# Redesigning a minibinder for a PemK/MazF family toxin

The target is a type II toxin-antitoxin system PemK/MazF family toxin.

Target sequence: MIDDAKGILSELKDKMKEESCIKRGEDLCVGDIFEMDMDANDGLILTEGYPTRLKYVVVVGITSKGDAYGSYLINSEINFSKQDAVMMKYQYPLLQKNYPELLEYDSYLDCTDLFNLKRKKIVARKANKRGTLTKEDYHNVRELACNSELLSDHEKKLFGLNESVN

Starting binder: DEEMLRILGEEMQFLSEEHFEMMLQIMAGRGISAEVRQRAREMFEQFEAAYEAANSPAGQRAARAARFQRRGQ

A model of the two together, with the target as the first chain:
Amino acid sequence: MIDDAKGILSELKDKMKEESCIKRGEDLCVGDIFEMDMDANDGLILTEGYPTRLKYVVVVGITSKGDAYGSYLINSEINFSKQDAVMMKYQYPLLQKNYPELLEYDSYLDCTDLFNLKRKKIVARKANKRGTLTKEDYHNVRELACNSELLSDHEKKLFGLNESVN
Amino acid sequence: DEEMLRILGEEMQFLSEEHFEMMLQIMAGRGISAEVRQRAREMFEQFEAAYEAANSPAGQRAARAARFQRRGQ
């Protein structure tokens, strides 16, 4: 009964480790930065009636099913009148000097708002890889995401954010 | 049995189809009946449907609203 289920799950875990489960012929990894047009169907809040907006996107997780990316967006400015102190701790600074070919000025990675972006959508919109996070930014962003109070345990497990980065 | 499937279901929702097929093979090798394995497949299909619904525009809006509710907790 319970022991049977535990045995099945233990054996499954062993087999999954045996298979190097990875490579879907994919180019995006956690920490990669890409550029993509986004719209309201992606969950973006659009103002002024623009149908889409070009966004720089950072991959912070990949779903356990391997078909989608958990992502945060880069913003050049933050409207603090809409943010409280808790939300402000999830605005991670990205210094222009560390991304000179990407950023025009110091910007922020908005870790308050996780986007679920299907791989096939990224391909269909011809998203373009622009770089990767530095080692330090990668570690800190992963820590913020893995410890986020804004994500449920289910969401963290789905995107591989349920264990600390070491 | 029912308790086994409930426990397995807690993990099924995070499995790819490939890994779910591995689970079915393991169940078969342990003598779990075809009837019980078919019930597991039906559960997995329901989880896949829920996963796809969560990824829809409406599902993503609901997730964003839920995160707003968790803000400050």
């Amino acid at each position: 009964m319970i022991d049977d289920a535990k045995g099945i799950l233990s054996e499954l875990k062993d087999k999954m480790k045996e298979e190097s489960c990875i490579k879907r012929g994919e180019d995006l990894c956690v920490g990669d930065i890409f550029e993509m047009d986004m719209d309201a169907n992606d969950g973006l809040i659009l103002t002024e009636g623009y149908p889409t907006r070009l966004k720089y996107v950072v991959v912070v997780g990949i779903t356990s099913k391997g078909d989608a990316y958990g992502s945060y967006l880069i913003n050049s400015e933050i409207n603090f009148s809409k943010q409280d102190a808790v939300m402000m701790k999830y605005q991670y600074p990205l210094l222009q000097k560390n991304y000179p070919e990407l950023l025009e000025y110091d910007s922020y990675l908005d870790c308050t708002d996780l986007f679920n972006l299907k791989r096939k959508k990224i391909v269909a919109r011809k998203a373009n890889k622009r770089g990767t996070l530095t080692k330090e930014d990668y570690h800190n962003v992963r820590e913020l995401a893995c410890n986020s109070e804004l994500l449920s345990d289910h969401e963290k497990k789905l995107f591989g954010l349920n264990e600390s980065v070491n | 049995d029912e308790e086994m499937l409930r426990i397995l279901g807690e993990e099924m929702q995070f499995l790819s189809e490939e890994h779910f097929e591995m689970m079915l093979q393991i169940m078969a090798g342990r003598g779990i009946s075809a009837e019980v394995r078919q019930r597991a497949r039906e559960m997995f299909e329901q989880f896949e449907a829920a996963y796809e619904a969560a990824n829809s525009p409406a599902g993503q809006r609901a997730a964003r609203a839920a995160r707003f509710q968790r803000r400050g907790q």

All structures and binding effects here are computed predictions, not measurements.

## 1. F14Y/Y51Q/Q60N

The binder's F14 packs against target H154, K157 and L158. Y51 rests on target K65, D67 and L158 and hydrogen-bonds to D67, while Q60 bonds to the target's N116 backbone.

With these mutations, the binder's predicted hold loosens sharply, and the model cannot place it confidently. Losing the Y51 ring and shortening residue 60 could both contribute. The starting design stays.

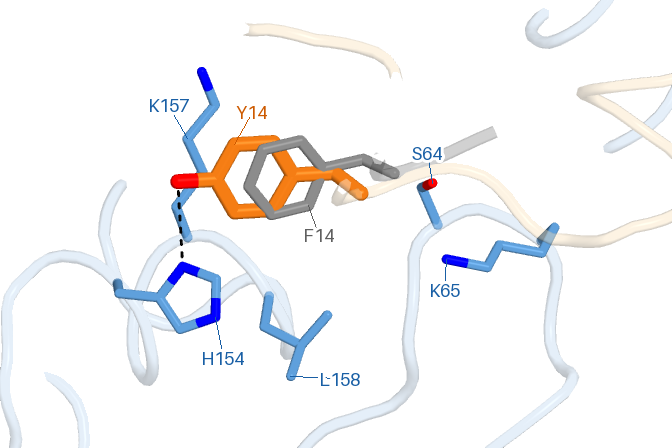
F14Y near target S64, H154, K157 and L158, with the old side chain gray, the new one orange and target residues blue. Only one of the repeated predictions is pictured each time, with dashes for its possible hydrogen bonds; the text follows the consensus of the predictions, so the two can differ.

## 2. E11Y/R64P

Binder E11 touches target L9 and forms a salt bridge with K157. R64, in helix 4, pairs with target D113 and hydrogen-bonds to the G43 backbone.

E11Y/R64P greatly weakens predicted binding, leaving no reliable pose. Both charge pairs become impossible, and proline, which lacks a backbone NH, probably disrupts the helix too.

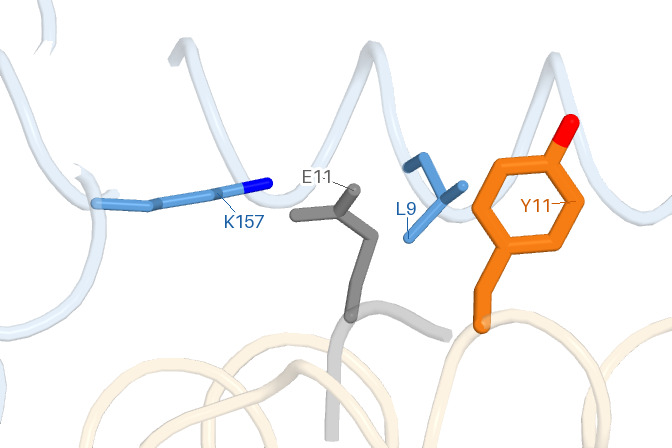
E11Y overlaid on the earlier pose, beside target L9 and K157.

## 3. F14Y/I26D

Binder F14 lies against target H154, K157 and L158, its backbone bonded to S64. I26, in helix 2, packs against target I8, E11, L12 and K15.

The pair favors binding in the model and becomes the best design so far. Y14 keeps the ring's contacts and adds a hydrogen bond to target H154, a plausible source of the gain. D26 looks less helpful, packing only on target I8 and sitting near the like-charged E11, but neither mutation is tested alone. Mutant 1 also carried F14Y, so its partners there probably caused that loss.

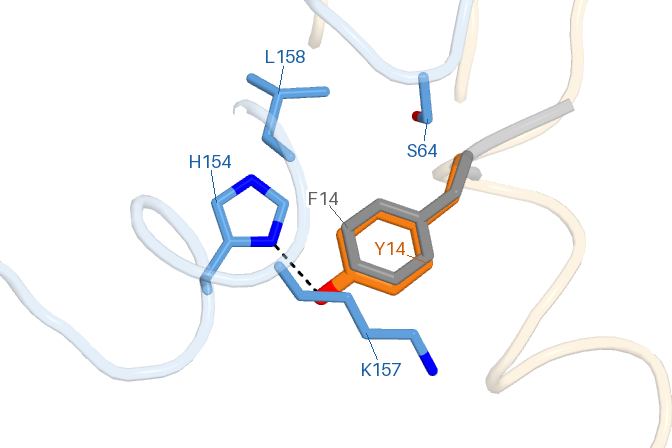
F14Y among target S64, H154, K157 and L158.

## 4. E3D/S16T/R64W

Binder E3 touches target I2, and S16, in a loop, touches K65. R64 engages target G43, D113 and F115.

The predicted outcome is a large loss of binding, with no dependable complex. R64W is the most drastic change: a bulky, neutral ring cannot replace arginine's salt bridge to target D113. The two subtler mutations may matter as well.

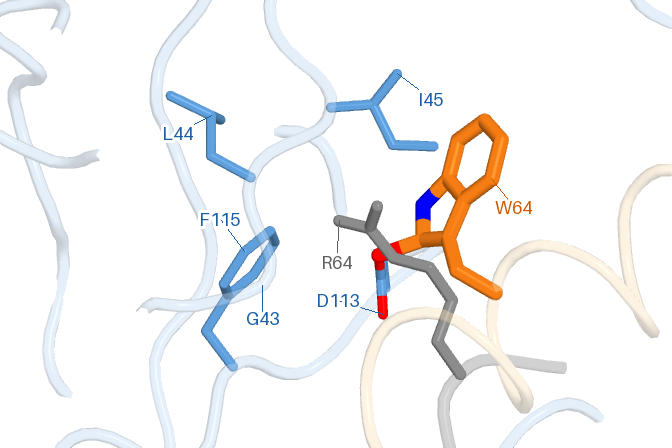
R64W near target G43, I45, D113 and F115.

## 5. M4D/L8R/L15F

In the binder, M4 touches target M1, and L8 packs against target A5, I8 and L9. L15 contacts target L12 and M16 and makes a backbone hydrogen bond to K65.

Computationally, this mutant binds far less favorably than the best design so far, and its placement is uncertain. Two charges now face a greasy stretch of the target, which is likely costly, and phenylalanine may crowd the loop.

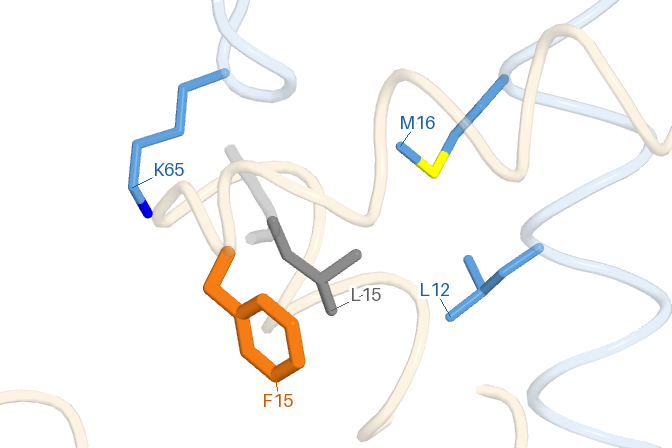
L15F overlaid on the earlier pose, beside target L12, M16 and K65.

## 6. Y14L/M27V/I32V

Binder Y14 hydrogen-bonds to target H154 and packs against K157 and L158. M27 and I32 only graze target I8.

With these mutations, the modelled grip slackens drastically and no convincing pose emerges. Y14L is the natural suspect, since leucine has neither the flat ring nor the hydroxyl, though the valines could also disturb the binder's fold.

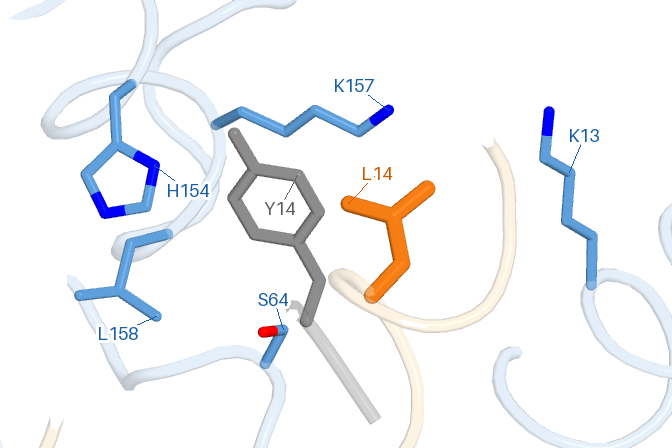
Y14L overlaid on the earlier pose, near target S64, H154, K157 and L158.

## 7. E3M/R67K/R70E

Binder E3 touches target I2. R67 and R70 both form salt bridges with target E155, and they hydrogen-bond to the backbones of target L114 and L150, respectively.

E3M/R67K/R70E severely weakens predicted binding, and the model finds no trustworthy arrangement. R70E probably turns attraction to target E155 into repulsion. Lysine keeps the charge at 67 but lacks arginine's broad hydrogen-bonding head.

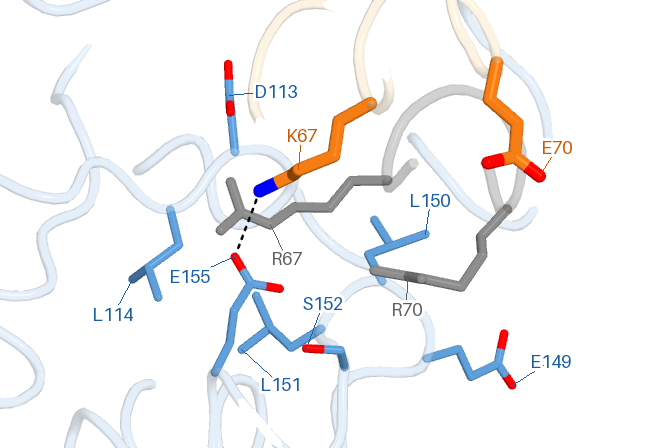
R67K and R70E near target L114, L150, L151 and E155.

## 8. R30K/Q60S

Binder R30 lies along target D4, G7 and I8, forming salt bridges with D4 and E11. Q60 reaches the backbone of target N116.

These mutations strongly disfavor binding in the prediction, with no well-defined pose. Serine is probably too short to make glutamine's hydrogen bond, and lysine may cover the target helix less well than arginine.

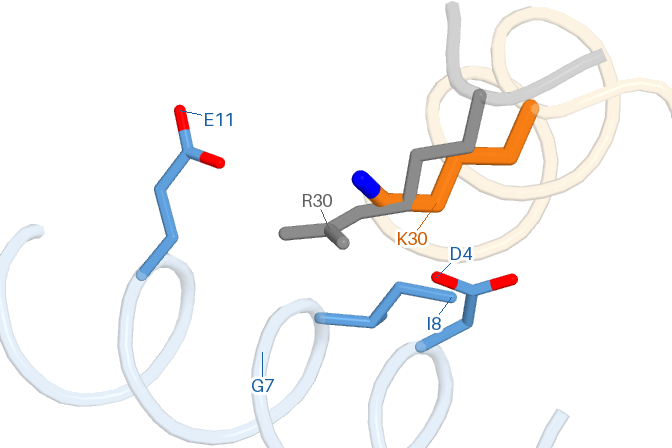
R30K beside target D4, G7, I8 and E11.

## 9. H19F/R30Y/F68R

Binder H19 touches target M16 and hydrogen-bonds to E19. R30 pairs with target D4 and E11, while F68 has no steady partner.

The computed outcome is no real change in binding, so mutant 3 remains the best design so far. F19 spreads over target L12, K15, M16 and E19, Y30 packs on D4 and I8, and R68 pairs with D113. The new contacts may offset the lost ones. Evidently position 30 can do without a positive charge in this setting.

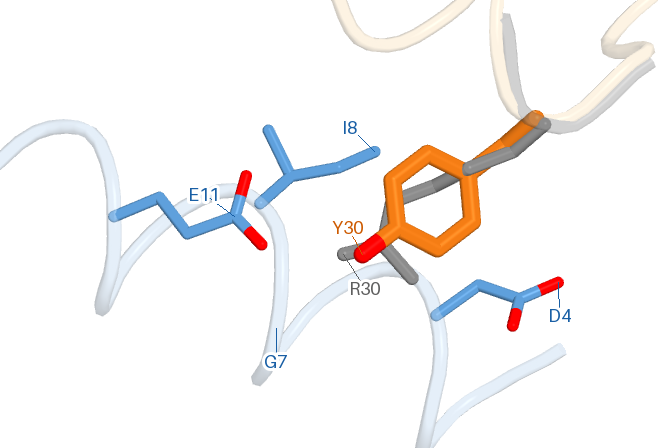
R30Y beside target D4, G7, I8 and E11.

## 10. E3A/M23E

Binder E3 touches target I2, and M23, in helix 2, packs against target I8.

In the calculation, this mutant binds less favorably than the best design so far. Neither new residue keeps a steady contact, and binder L8 and D26 also lose touch with target I8. A carboxylate facing this hydrophobic patch may loosen the packing around it, although E3A could share the blame.

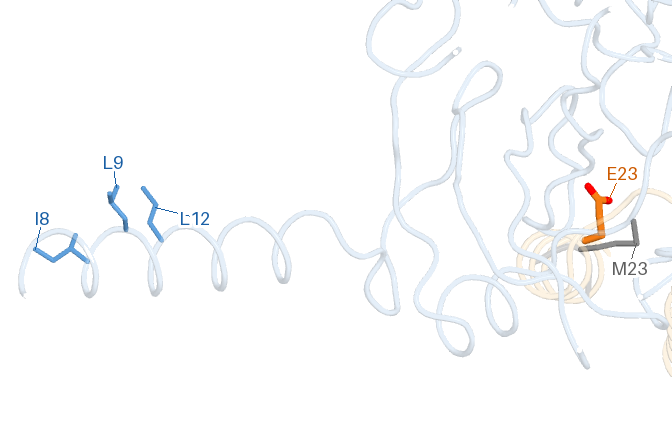
M23E near target I8, L9 and L12.

## 11. M23F/R70Y

Binder M23 rests on target I8. R70 pairs with target E155 and bonds to the L150 backbone.

With M23F/R70Y, the predicted hold becomes much looser, and the binder has no clear position. Tyrosine cannot supply the salt bridge, and a rigid ring at 23 may fit worse than flexible methionine.

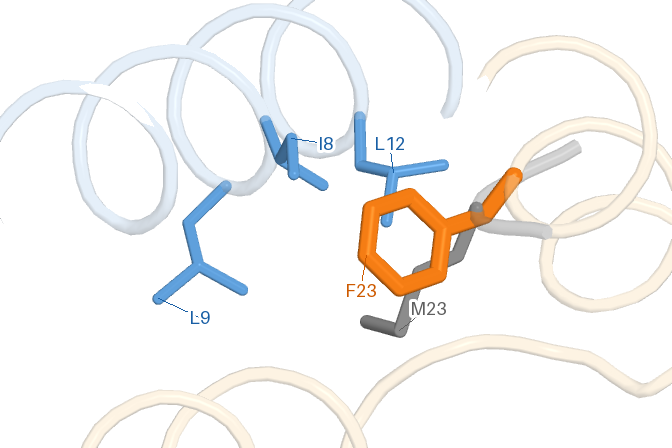
M23F overlaid on the earlier pose, near target I8, L9 and L12.

## 12. D26S/R67L

Binder D26 touches target I8, close to the like-charged E11. R67 packs on target L114, L150 and L151, bonds to the L114 backbone and pairs with E155.

D26S/R67L sharply weakens modelled binding, leaving the pose unresolved. Leucine might seem suited to the target's leucines, but it gives up arginine's reach and polar bonds. That probably outweighs any relief from removing the charge at 26.

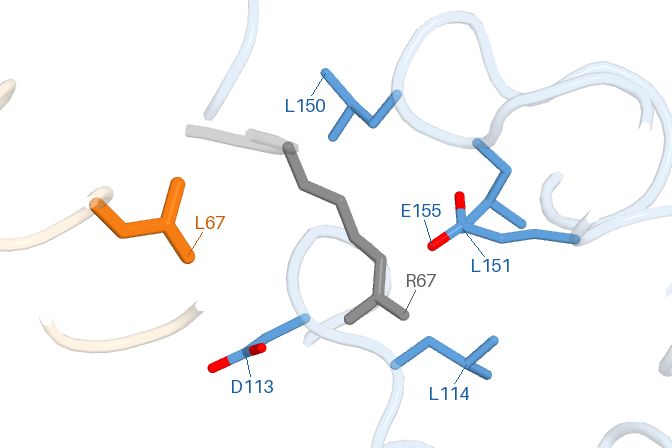
R67L overlaid on the earlier pose, among target L114, L150, L151 and E155.

## 13. H19F/R30Y/Q60H

Binder H19 contacts target M16 and E19, R30 pairs with target D4 and E11, and Q60 bonds to the target's N116 backbone.

This combination favors predicted binding and becomes the best design so far. F19 packs on target K15, M16 and E19, and Y30 on D4 and I8. H60 settles against target G43 and F115 and hydrogen-bonds to D113.

Mutant 9 shared the first two mutations and came out even, which points toward Q60H, although that mutant also carried F68R. Histidine may suit this spot because it offers both a flat packing surface and hydrogen bonds.

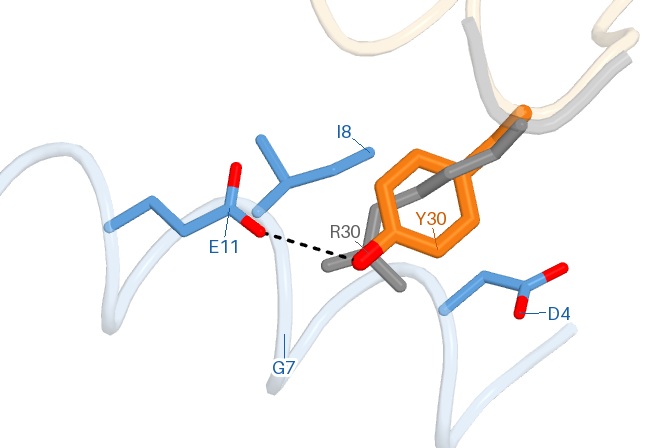
R30Y alongside target D4, G7, I8 and E11.

## 14. D1N/G9A

Binder D1 just brushes target M1, and G9, in helix 1, has no steady contact.

The predicted outcome is a loss of binding. Neither new residue engages the target, but helix 1 shifts its contacts from target M1 and I2 toward L9, L12 and M16. The contacts do not clearly explain why this is worse.

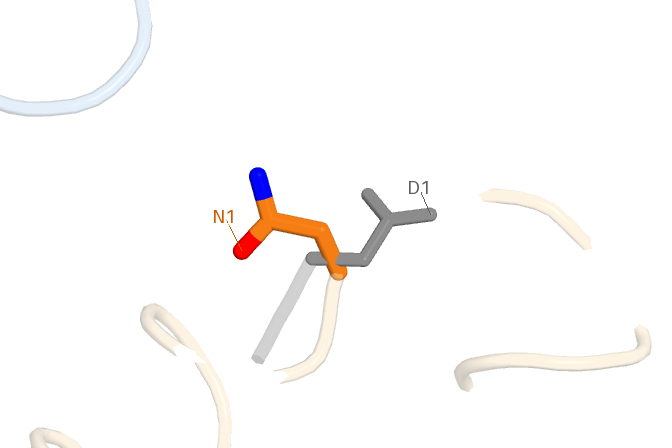
D1N with the old binder overlaid on the new pose, and no target residue close enough to draw.

## 15. D1N/F68R/R71V

Binder D1 grazes target M1, and F68 now packs against target M87. R71 touches target V86 and M87 and forms a salt bridge with D84.

Computationally, this mutant binds more favorably and becomes the best design so far. N1 has no steady contact, R68 still packs on target M87, and V71 nestles against V86, E149 and L150. Elsewhere, binder D26 gains a salt bridge to target K15, and H60 trades its bond to target D113 for the D42 backbone.

Compact, hydrophobic valine plausibly suits the V86 and L150 patch, but the gain belongs to the three mutations together.

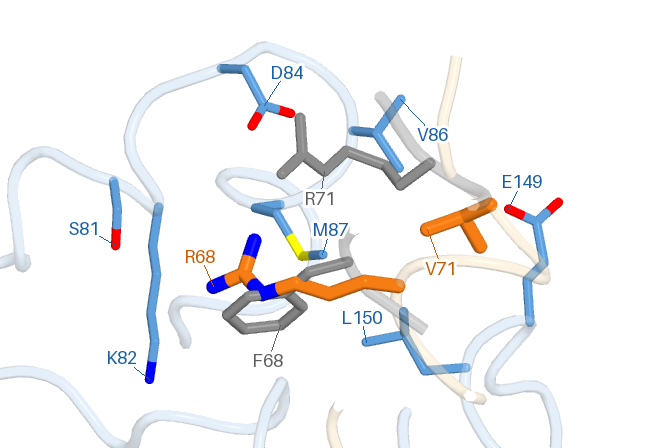
R71V and F68R near target D84, V86, M87, E149 and L150.

## 16. H60Q/R68F

Binder H60 packs on target D42 and G43 and bonds to the D42 backbone. R68 lies against target M87.

With both returned to their starting residues, the predicted hold loosens dramatically and the pose becomes unreliable. Losing histidine's contacts may be responsible. Yet Q60 and F68 served in earlier designs, so their effect seems to depend on the surrounding sequence.

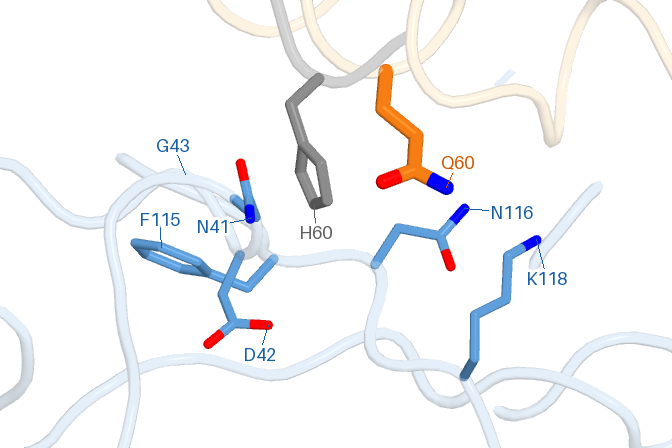
H60Q near target D42, G43, F115 and N116.

## 17. Y14F/E18L/V71N

Binder Y14 hydrogen-bonds to target H154, E18 has no steady partner, and V71 packs against target V86, E149 and L150.

Y14F/E18L/V71N greatly weakens computed binding, with no credible pose. It removes tyrosine's hydroxyl and puts a polar amide on a largely hydrophobic patch. Since the starting design managed with F14, the hydroxyl alone may not explain the drop.

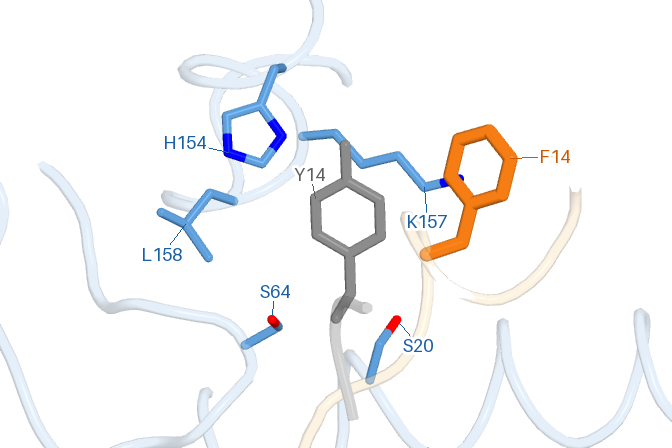
Y14F overlaid on the earlier pose, near target S64, H154, K157 and L158.

## 18. L8E/L15A/H60N

Binder L8 packs on target L9. L15 touches target M16 and bonds through its backbone to K65, while H60 sits against target D42 and G43.

These mutations heavily disfavor modelled binding, and no consistent placement is found. Each could hurt: glutamate brings charge to a greasy contact, alanine removes packing, and asparagine lacks histidine's ring.

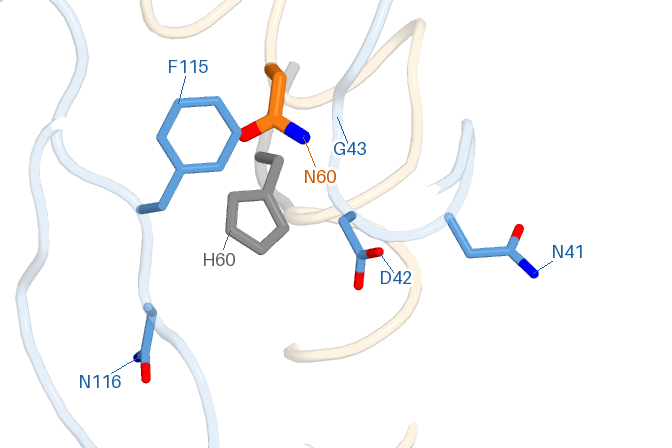
H60N near target N41, D42, G43 and F115.

## 19. L15F/N55S

Binder L15 contacts target M16 and K65. N55, in helix 3, packs against target N116 and hydrogen-bonds to it.

The predicted outcome is a steep loss of binding, without a dependable pose. Serine may fall short of target N116. L15F also appeared in mutant 5, suggesting a poor fit for the ring, though it is never tested alone.

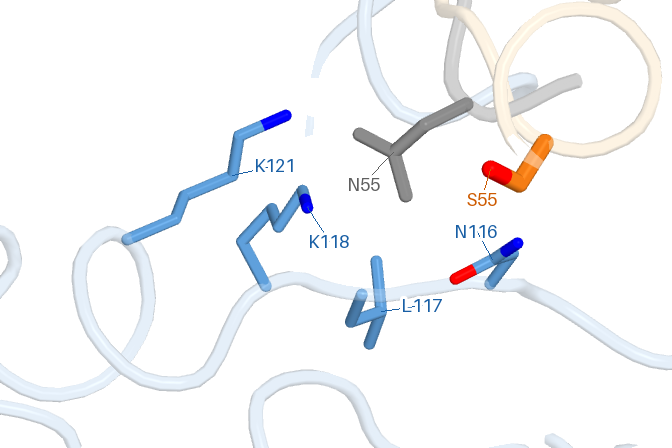
N55S overlaid on the earlier pose, near target N116 and K118.

## The final design

Mutant 15 is the best overall, carrying D1N/F14Y/H19F/I26D/R30Y/Q60H/F68R/R71V. It is predicted to bind far better than the starting design, with a confidently modelled interface.

Final binder: NEEMLRILGEEMQYLSEEFFEMMLQDMAGYGISAEVRQRAREMFEQFEAAYEAANSPAGHRAARAARRQRVGQ

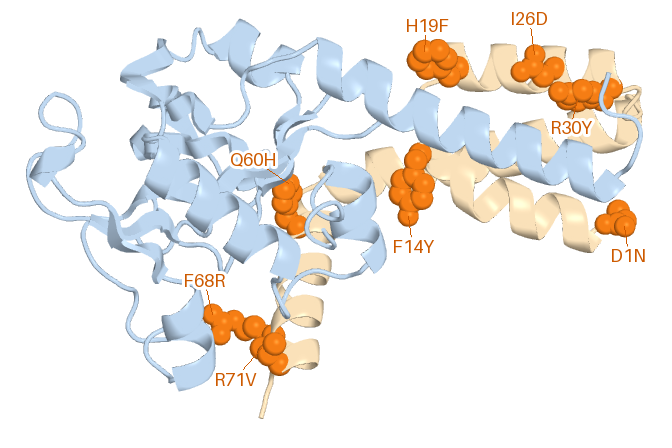
The final complex, with the target pale blue, the binder pale orange and side chains changed from the start as orange spheres.

## What this target wants

Every mutant combines changes, so these preferences are inferences. On binder helix 4, the predictions favor arginines at 64, 67 and 70, which meet target D113 and E155 and nearby backbone groups. They also favor histidine at 60 against target D42 and G43, and a package of arginine at 68 and valine at 71 against target M87, V86 and L150.

In the middle of the interface, the favored binder has tyrosine at 14 against target H154, K157 and L158, and tyrosine at 51 against K65, D67 and L158. Binder N55 bonds to target N116, while E11, E48 and E52 pair with target K157, K65 and K118. Along the target's first helix, the predictions favor hydrophobic residues at binder 8, 15 and 23, accept rings at 19 and 30, and accommodate aspartate at 26 beside target K15.

The predictions argue against replacing the arginines at 64, 67 and 70, putting charges at 8 or 23, swapping out the leucine at 15, or using short polar side chains at 60.